# Mutating a minibinder against a bacterial ABM domain-containing protein

The target is a bacterial ABM domain-containing protein.

Target sequence: MPVTLINVFSVPHTKEAEFVQWWQEVKEHITKQEGFISGKFHTSIKPDSKFNYINVALWENEEVYWKAYEKSVTPMKAKLGELGVEMTPALYHVAFEY

Starting binder sequence: MEYTLEELLEELARLIREYKEAKERGDEDEAAALEEAIERGFAEIPRYMLREAARTGGNIDEEAVARVLRLYDEFEQN

Co-folded model of the target and the binder:
């Protein structure tokens, strides 16, 4: 059963260019992993939003997502710490559509 | 109005130059308007960088990041 990944980021304003560079590198790797379906990366409309970036993606199941995370995200997490970026990924089921 | 990333960065450099000139001559209304436009431009940079990478199919290179950081420094040193 497909799962929805929602990953919210809090990125210091002076580090946003370096952060989006990081994201592009991760995205290029993780979208090649088994079980990736689709994704939409969002930037906040208001510049002072607490969560100024949000990734929403579909994966075939939770197992393939966490395997992809370990291969694509985990090796690059130290950079986020250097930039002061907070990241909160979680998996969700669709409860209903409307 | 849709800019390329290059065009956005060039416009920001121009606005920062004009901002410094307005401050030097004491034109408070113009300086405030320019500051607001510059801040809006900075807020757009991440979206423009991501769009450029999507268009070219490439990563965001170190040169683009360095140009952005130089613009931040120029604006902060007024």
């Amino acid at each position: 059963m497909p799962v929805t990944l929602i990953n919210v980021f809090s990125v210091p304003h002076t580090k946003e260019a370096e952060f989006v560079q990081w994201w592009q590198e991760v995205k290029e790797h993780i979208t090649k992993q088994e079980g990736f379906i689709s994704g939409k990366f969002h930037t906040s409309i208001k510049p002072d939003s607490k969560f100024n970036y949000i990734n929403v993606a579909l994966w075939e199941n939770e197992e393939v997502y966490w395997k992809a995370y370990e291969k694509s995200v985990t090796p690059m997490k130290a950079k986020l710490g250097e930039l002061g970026v907070e990241m909160t990924p979680a998996l969700y089921h669709v409860a209903f559509e409307y | 109005m849709e800019y390329t990333l290059e065009e956005l960065l060039e416009e920001l450099a121009r606005l920062i130059r004009e901002y410094k000139e307005a401050k030097e001559r004491g034109d408070e209304d113009e300086a405030a308007a320019l500051e607001e436009a510059i801040e809006r431009g900075f807020a757009e940079i991440p979206r423009y960088m991501l769009r450029e990478a999507a268009r070219t199919g490439g990563n965001i290179d170190e040169e683009a990041v360095a140009r952005v950081l130089r613009l931040y420094d120029e604006f902060e040193q007024n």

Nothing here is measured in a laboratory: the structures are predicted, and each effect is judged by a computed score for the interface.

## Variant 1: I60Y

Tyrosine replaces Ile60 in a binder loop. The starting design has no reliable placement on the target, so Ile60 has no assignable contacts. The mutation is predicted to impair binding and is dropped. The variant cannot be placed either, which leaves the cause unknown.

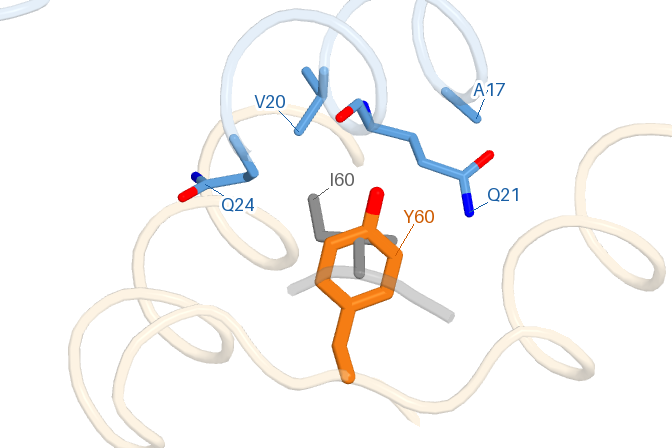
I60Y near target Ala17, Val20, Gln21 and Gln24, with the old side chain gray, the new one orange and target residues blue. In every panel, a dashed line is a polar contact in that particular model; the description keeps to bonds found in a majority of the models.

## Variant 2: V65F

Binder Val65 in helix 3, also without assignable contacts, becomes phenylalanine. Predicted binding is essentially unchanged. Docking remains uncertain, and the starting design stays the best so far.

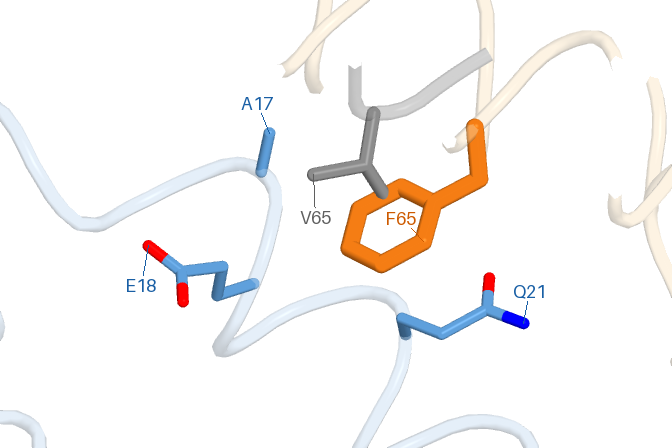
V65F near target Ala17, Glu18 and Gln21.

## Variant 3: Y72A

Binder Tyr72 in helix 3, likewise without a defined partner, is shortened to alanine. The variant is superior by the score and becomes the best design so far. The binder now docks in a defined way, with Ala72 against target Thr14. Removing the bulky ring may let the helix approach the target.

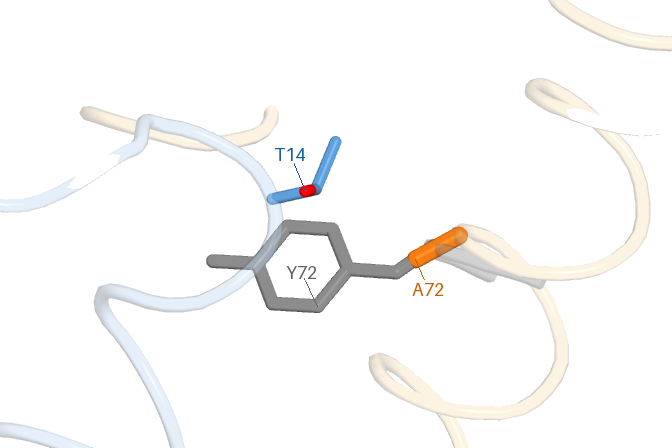
Y72A beside target Thr14, with the old binder overlaid on the new pose.

## Variant 4: F42T

Binder Phe42 in helix 2 rests against target His13 and Thr14. With threonine in its place, predicted binding is far weaker, so Phe42 stays. The variant has no dependable binding arrangement, suggesting that a small polar side chain cannot replace the ring's broad packing surface.

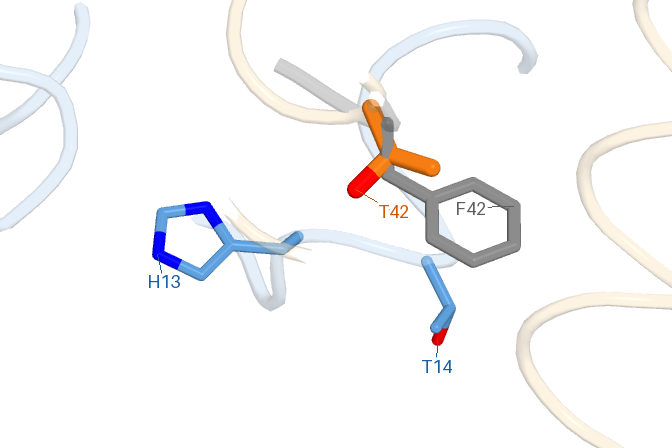
F42T near target His13 and Thr14, with the variant overlaid on the earlier design's pose.

## Variant 5: E39N

Binder Glu39 in helix 2, which touches target His13, becomes asparagine. This is predicted to improve binding and is carried forward. Asn39 still touches His13, and binder Phe75 gains contact with target Thr14. The shorter, neutral side chain may let this patch settle more closely.

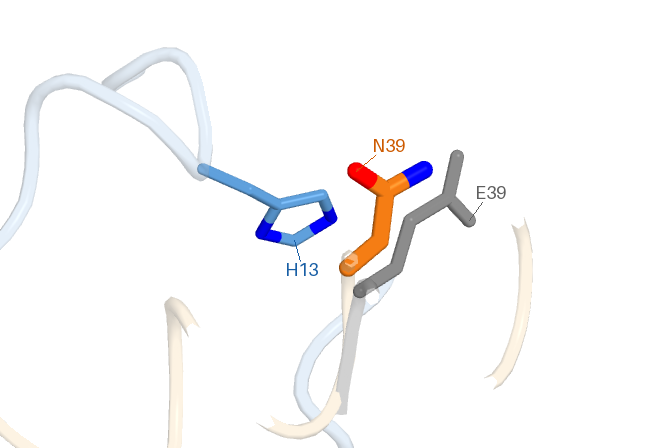
E39N beside target His13.

## Variant 6: R47N

Binder Arg47 in helix 2 forms a salt bridge with target Glu16, lies against Thr43, and hydrogen-bonds to the backbone and side chain of Ser44. Changing it to asparagine is predicted to weaken binding greatly, and Arg47 is retained. Asn47 only hydrogen-bonds to target Thr43. Binder Ala43 loses target Pro47, while binder Pro46 and Val65 lose target Ala17. Asparagine probably lacks the reach to sustain arginine's network.

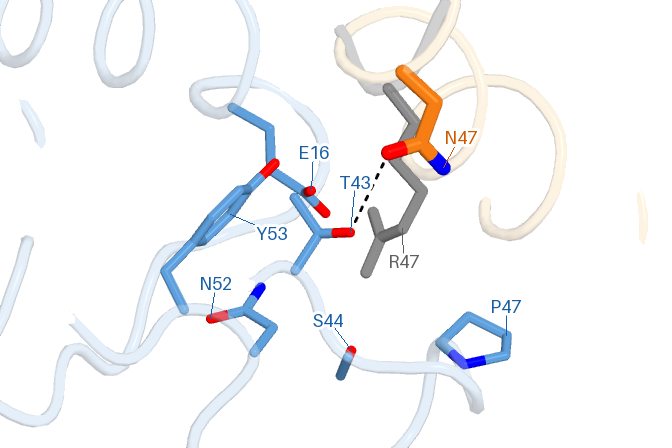
R47N among target Glu16, Thr43, Ser44 and Pro47.

## Variant 7: E76H

Histidine replaces binder Glu76 in helix 3, which both touches and hydrogen-bonds to target Thr14. The variant is inferior by the score and is set aside. His76 keeps the packing but lacks the hydrogen bond, a loss that may outweigh new contacts between binder loop residues 58–60 and target Gln24.

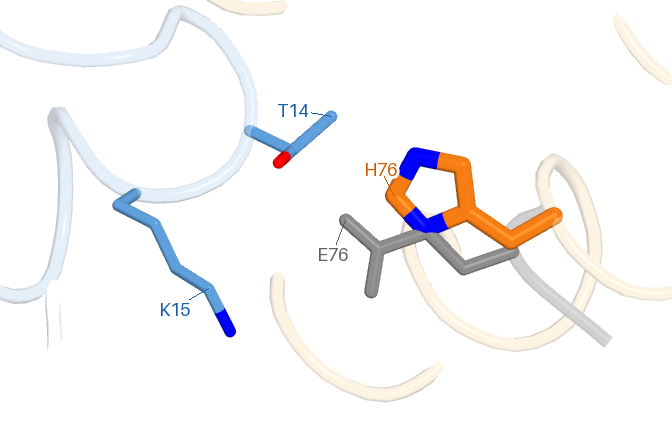
E76H beside target Thr14 and Lys15.

## Variant 8: F75R

Binder Phe75 in helix 3, lying against target Thr14, becomes arginine. Predicted binding is much weaker, so Phe75 remains. The binder can no longer be placed reliably. A flexible, charged side chain is probably a poor substitute for a ring that covers threonine's nonpolar surface.

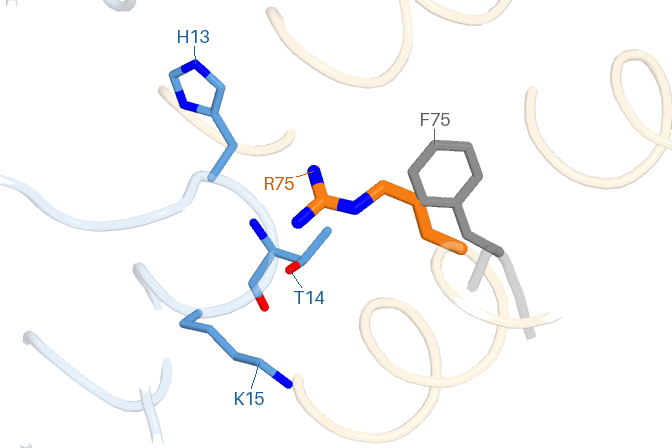
F75R near target His13, Thr14 and Lys15, with the variant overlaid on the earlier design's pose.

## Variant 9: I60F

Ile60 in the binder loop now sits against target Val20, Gln21 and Gln24. Phenylalanine here is predicted to impair binding and is not kept. Phe60 touches the same residues, but binder Met49 loses target Ala17, and binder Val65 loses Ala17 and Glu18. The larger ring may wedge its neighbors away from the target helix.

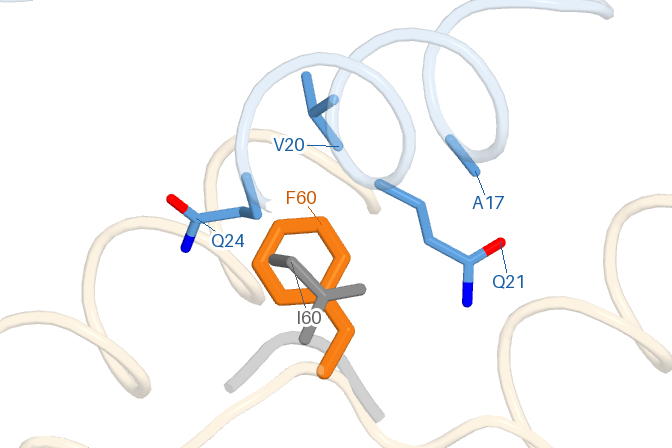
I60F near target Ala17, Val20, Gln21 and Gln24.

## Variant 10: L69K

Lysine replaces binder Leu69 in helix 3, which touches target Glu18. The variant is far superior by the score and becomes the best design so far. Lys69 still lies against Glu18. Binder Ile60 gains a backbone hydrogen bond to target Gln24 while leaving Val20 and Gln21. A positive charge likely suits the acidic Glu18 better than leucine does, although this model shows no salt bridge between them.

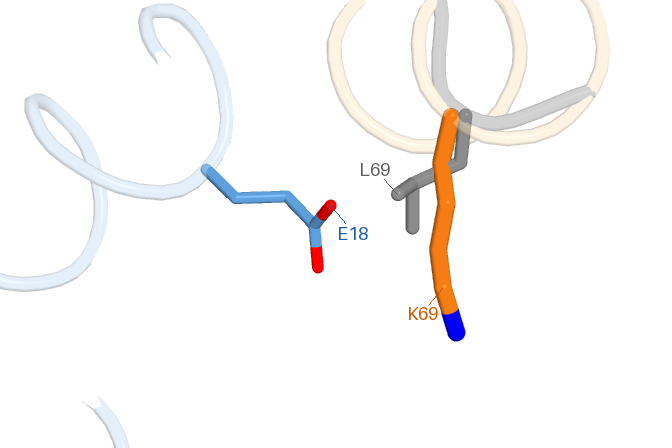
L69K beside target Glu18.

## Variant 11: F42L+I60S+F75M

Leucine replaces binder Phe42, which touches target His13 and Thr14; serine replaces Ile60, at target Gln24; and methionine replaces Phe75, at target Thr14. Together they are predicted to weaken binding greatly, and none is kept. The variant has no trustworthy placement. Lost nonpolar surface is a plausible cause, but no single mutation can be blamed.

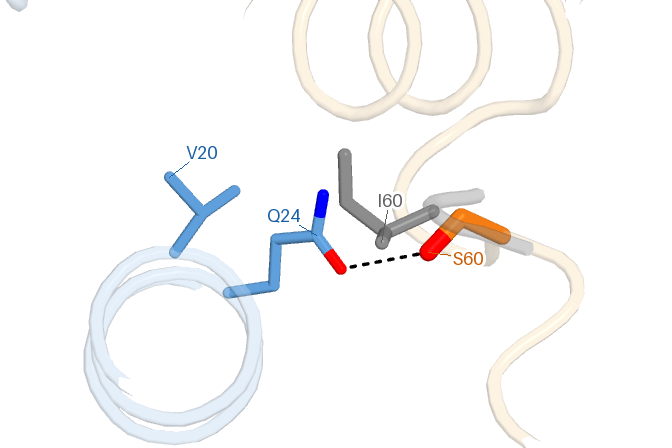
I60S near target Val20 and Gln24.

## Variant 12: R47N+E62L+K69R

Binder Arg47, which engages target Glu16, Thr43 and Ser44, becomes asparagine. In helix 3, Glu62, which grazes target Gln21, becomes leucine, and Lys69, against target Glu18, becomes arginine. The variant is far inferior by the score and is discarded.

Leu62 lies against Gln21, Arg69 forms a salt bridge with Glu18, and binder Ala43 reaches target His13, but Asn47 only brushes Thr43. The contacts with target Pro47 and Ala17 lost in variant 6 disappear again, pointing to R47N as the likely main cause.

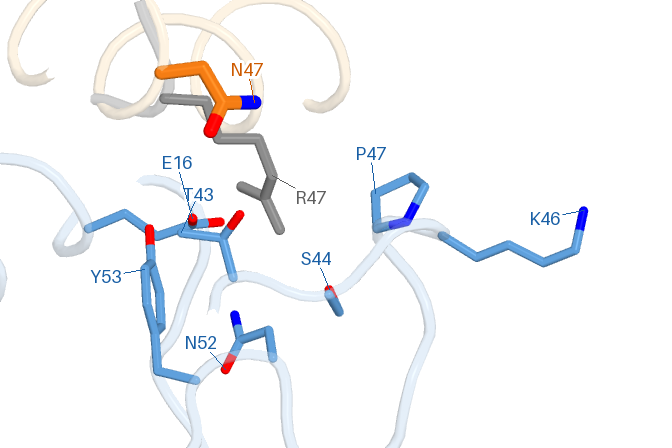
R47N among target Glu16, Thr43, Ser44, Lys46 and Pro47.

## Variant 13: I60V

Binder Ile60, which meets target Gln24 through packing and a backbone hydrogen bond, becomes valine. Predicted binding is about the same, and Ile60 stays. Val60 touches target Val20 and Gln24 without the hydrogen bond, perhaps an even trade.

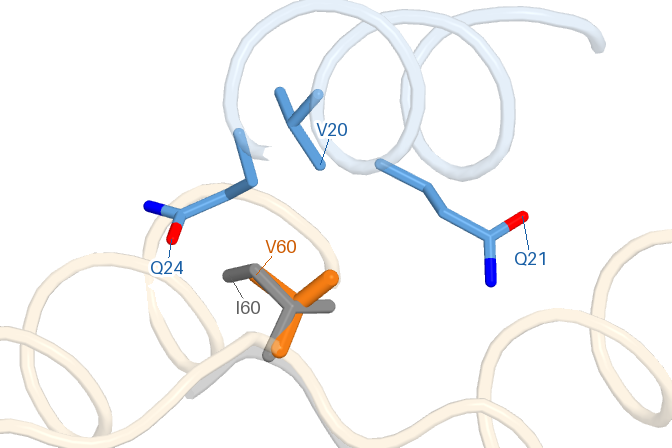
I60V near target Val20, Gln21 and Gln24.

## Variant 14: I16V+P46A+A53M

Binder Pro46 in helix 2, which touches target Glu16, Ala17 and Val20, becomes alanine. Binder Ile16 in helix 1 and Ala53 in helix 2, neither in consistent contact with the target, become valine and methionine. The combination is predicted to strengthen binding, and all three mutations are carried forward.

Ala46 touches Glu16 and Val20, Met53 reaches target Gln24 and Lys27, and Val16 still has no regular partner. Binder Met49 and Ile60 gain target Val20, and binder Leu50 gains target Tyr53. Binder Ala43 leaves target Pro47, and the salt bridges from binder Arg47 and Glu76 to target Glu16 and Lys15, respectively, disappear. Broader nonpolar packing may outweigh these losses, but the mutations' contributions cannot be separated.

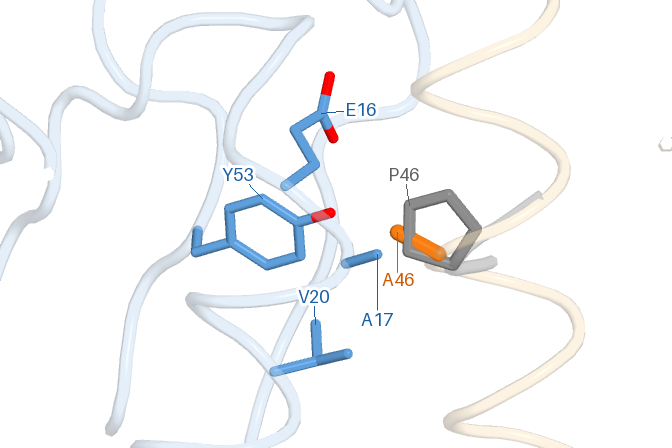
P46A near target Glu16, Ala17, Val20 and Tyr53.

## Variant 15: N59P

Proline replaces Asn59, a binder loop residue that touches and hydrogen-bonds to target Gln24. The variant is comparable by the score, so Asn59 remains. Pro59 only skims Gln24, and binder Ala46 and Met49 lose target Val20. The contacts do not explain why these losses cost so little.

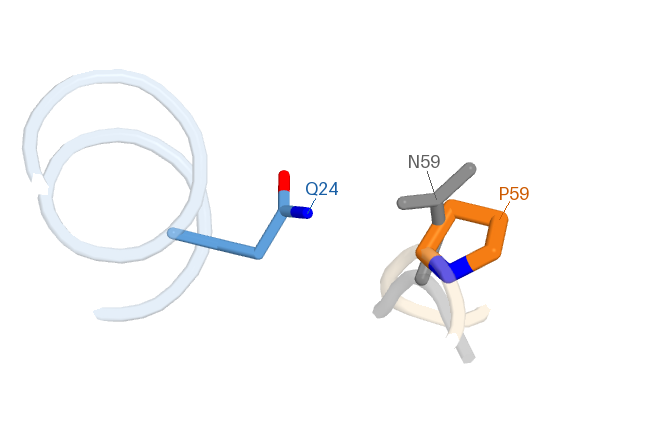
N59P beside target Gln24.

## Variant 16: A46I

Binder Ala46, against target Glu16 and Val20, becomes isoleucine. Predicted binding is far weaker, and Ala46 is retained. Ile46 adds contact with target Ala17, binder Met53 reaches Val20, and both salt bridges lost in variant 14 return. However, binder Arg47 loses target Thr43, and binder Met49 loses Ala17 and Val20. Bulkier than alanine or proline, the branched side chain probably crowds a tight spot and disturbs its neighbors.

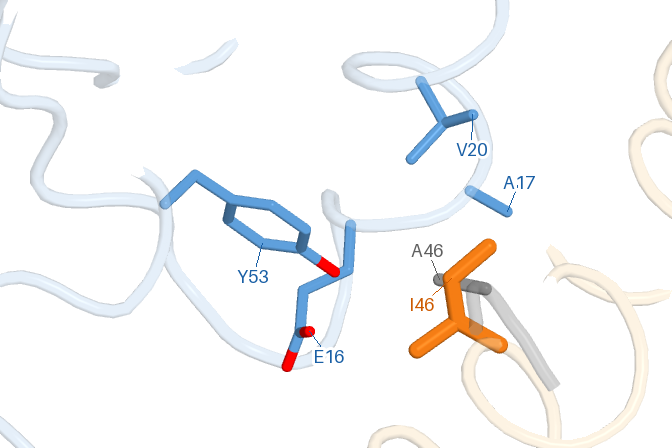
A46I near target Glu16, Ala17, Val20 and Tyr53.

## Variant 17: I60V

Valine again replaces binder Ile60, which now touches target Val20, Gln21 and Gln24 and hydrogen-bonds to Gln24 through its backbone. Predicted binding hardly changes, so Ile60 stays. Val60 keeps the packing without the hydrogen bond, while binder Ala46 and Met49 lose Val20 and binder Asn59 loses its packing against Gln24. Valine's similar branched, nonpolar shape may be sufficient here.

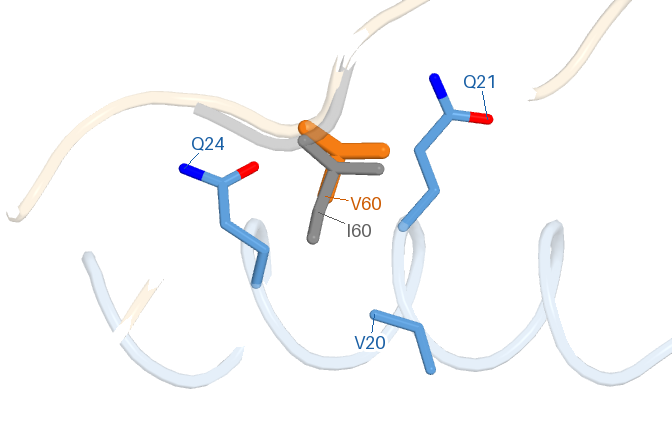
I60V beside target Val20, Gln21 and Gln24.

## The design with I16V+E39N+P46A+A53M+L69K+Y72A

Variant 14 is the best design overall, with a confidently modelled interface and far stronger predicted binding than the starting design.

Final binder sequence: MEYTLEELLEELARLVREYKEAKERGDEDEAAALEEAINRGFAEIARYMLREMARTGGNIDEEAVARVKRLADEFEQN

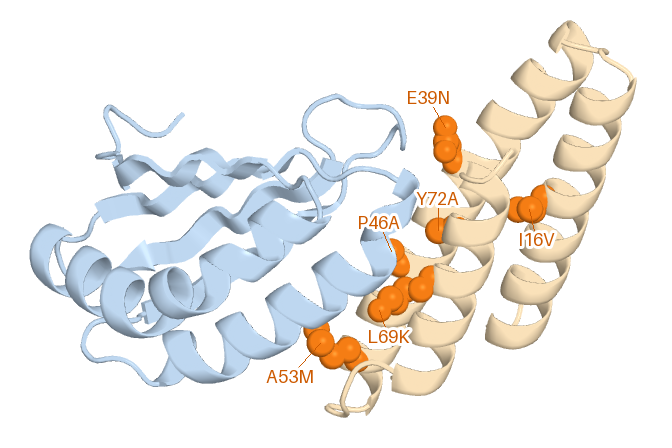
The whole final complex, with the target pale blue, the binder pale orange and side chains that differ from the start as orange spheres.

Around target His13 and Thr14, the predictions favor aromatic rings at binder positions 42 and 75, a neutral asparagine at 39, a small residue at 72 and a hydrogen-bonding glutamate at 76. They also favor two long, basic binder side chains: Arg47, which reaches target Thr43 and Ser44, and Lys69, which forms a salt bridge with target Glu18 in the final model.

Along the target helix from Ala17 to Lys27, the favored binder surface is largely nonpolar: a compact residue at 46, isoleucine or valine at 60, and Met49, Leu50, Met53, Val65 and Val68, whose individual contributions are not established.

The predictions argue against extra bulk at binder positions 46, 60 and 72, a small polar residue at 42, a shortened side chain at 47, arginine at 75 and histidine at 76. They favor preserving close packing, since added salt bridges do not rescue the variants that disturb it.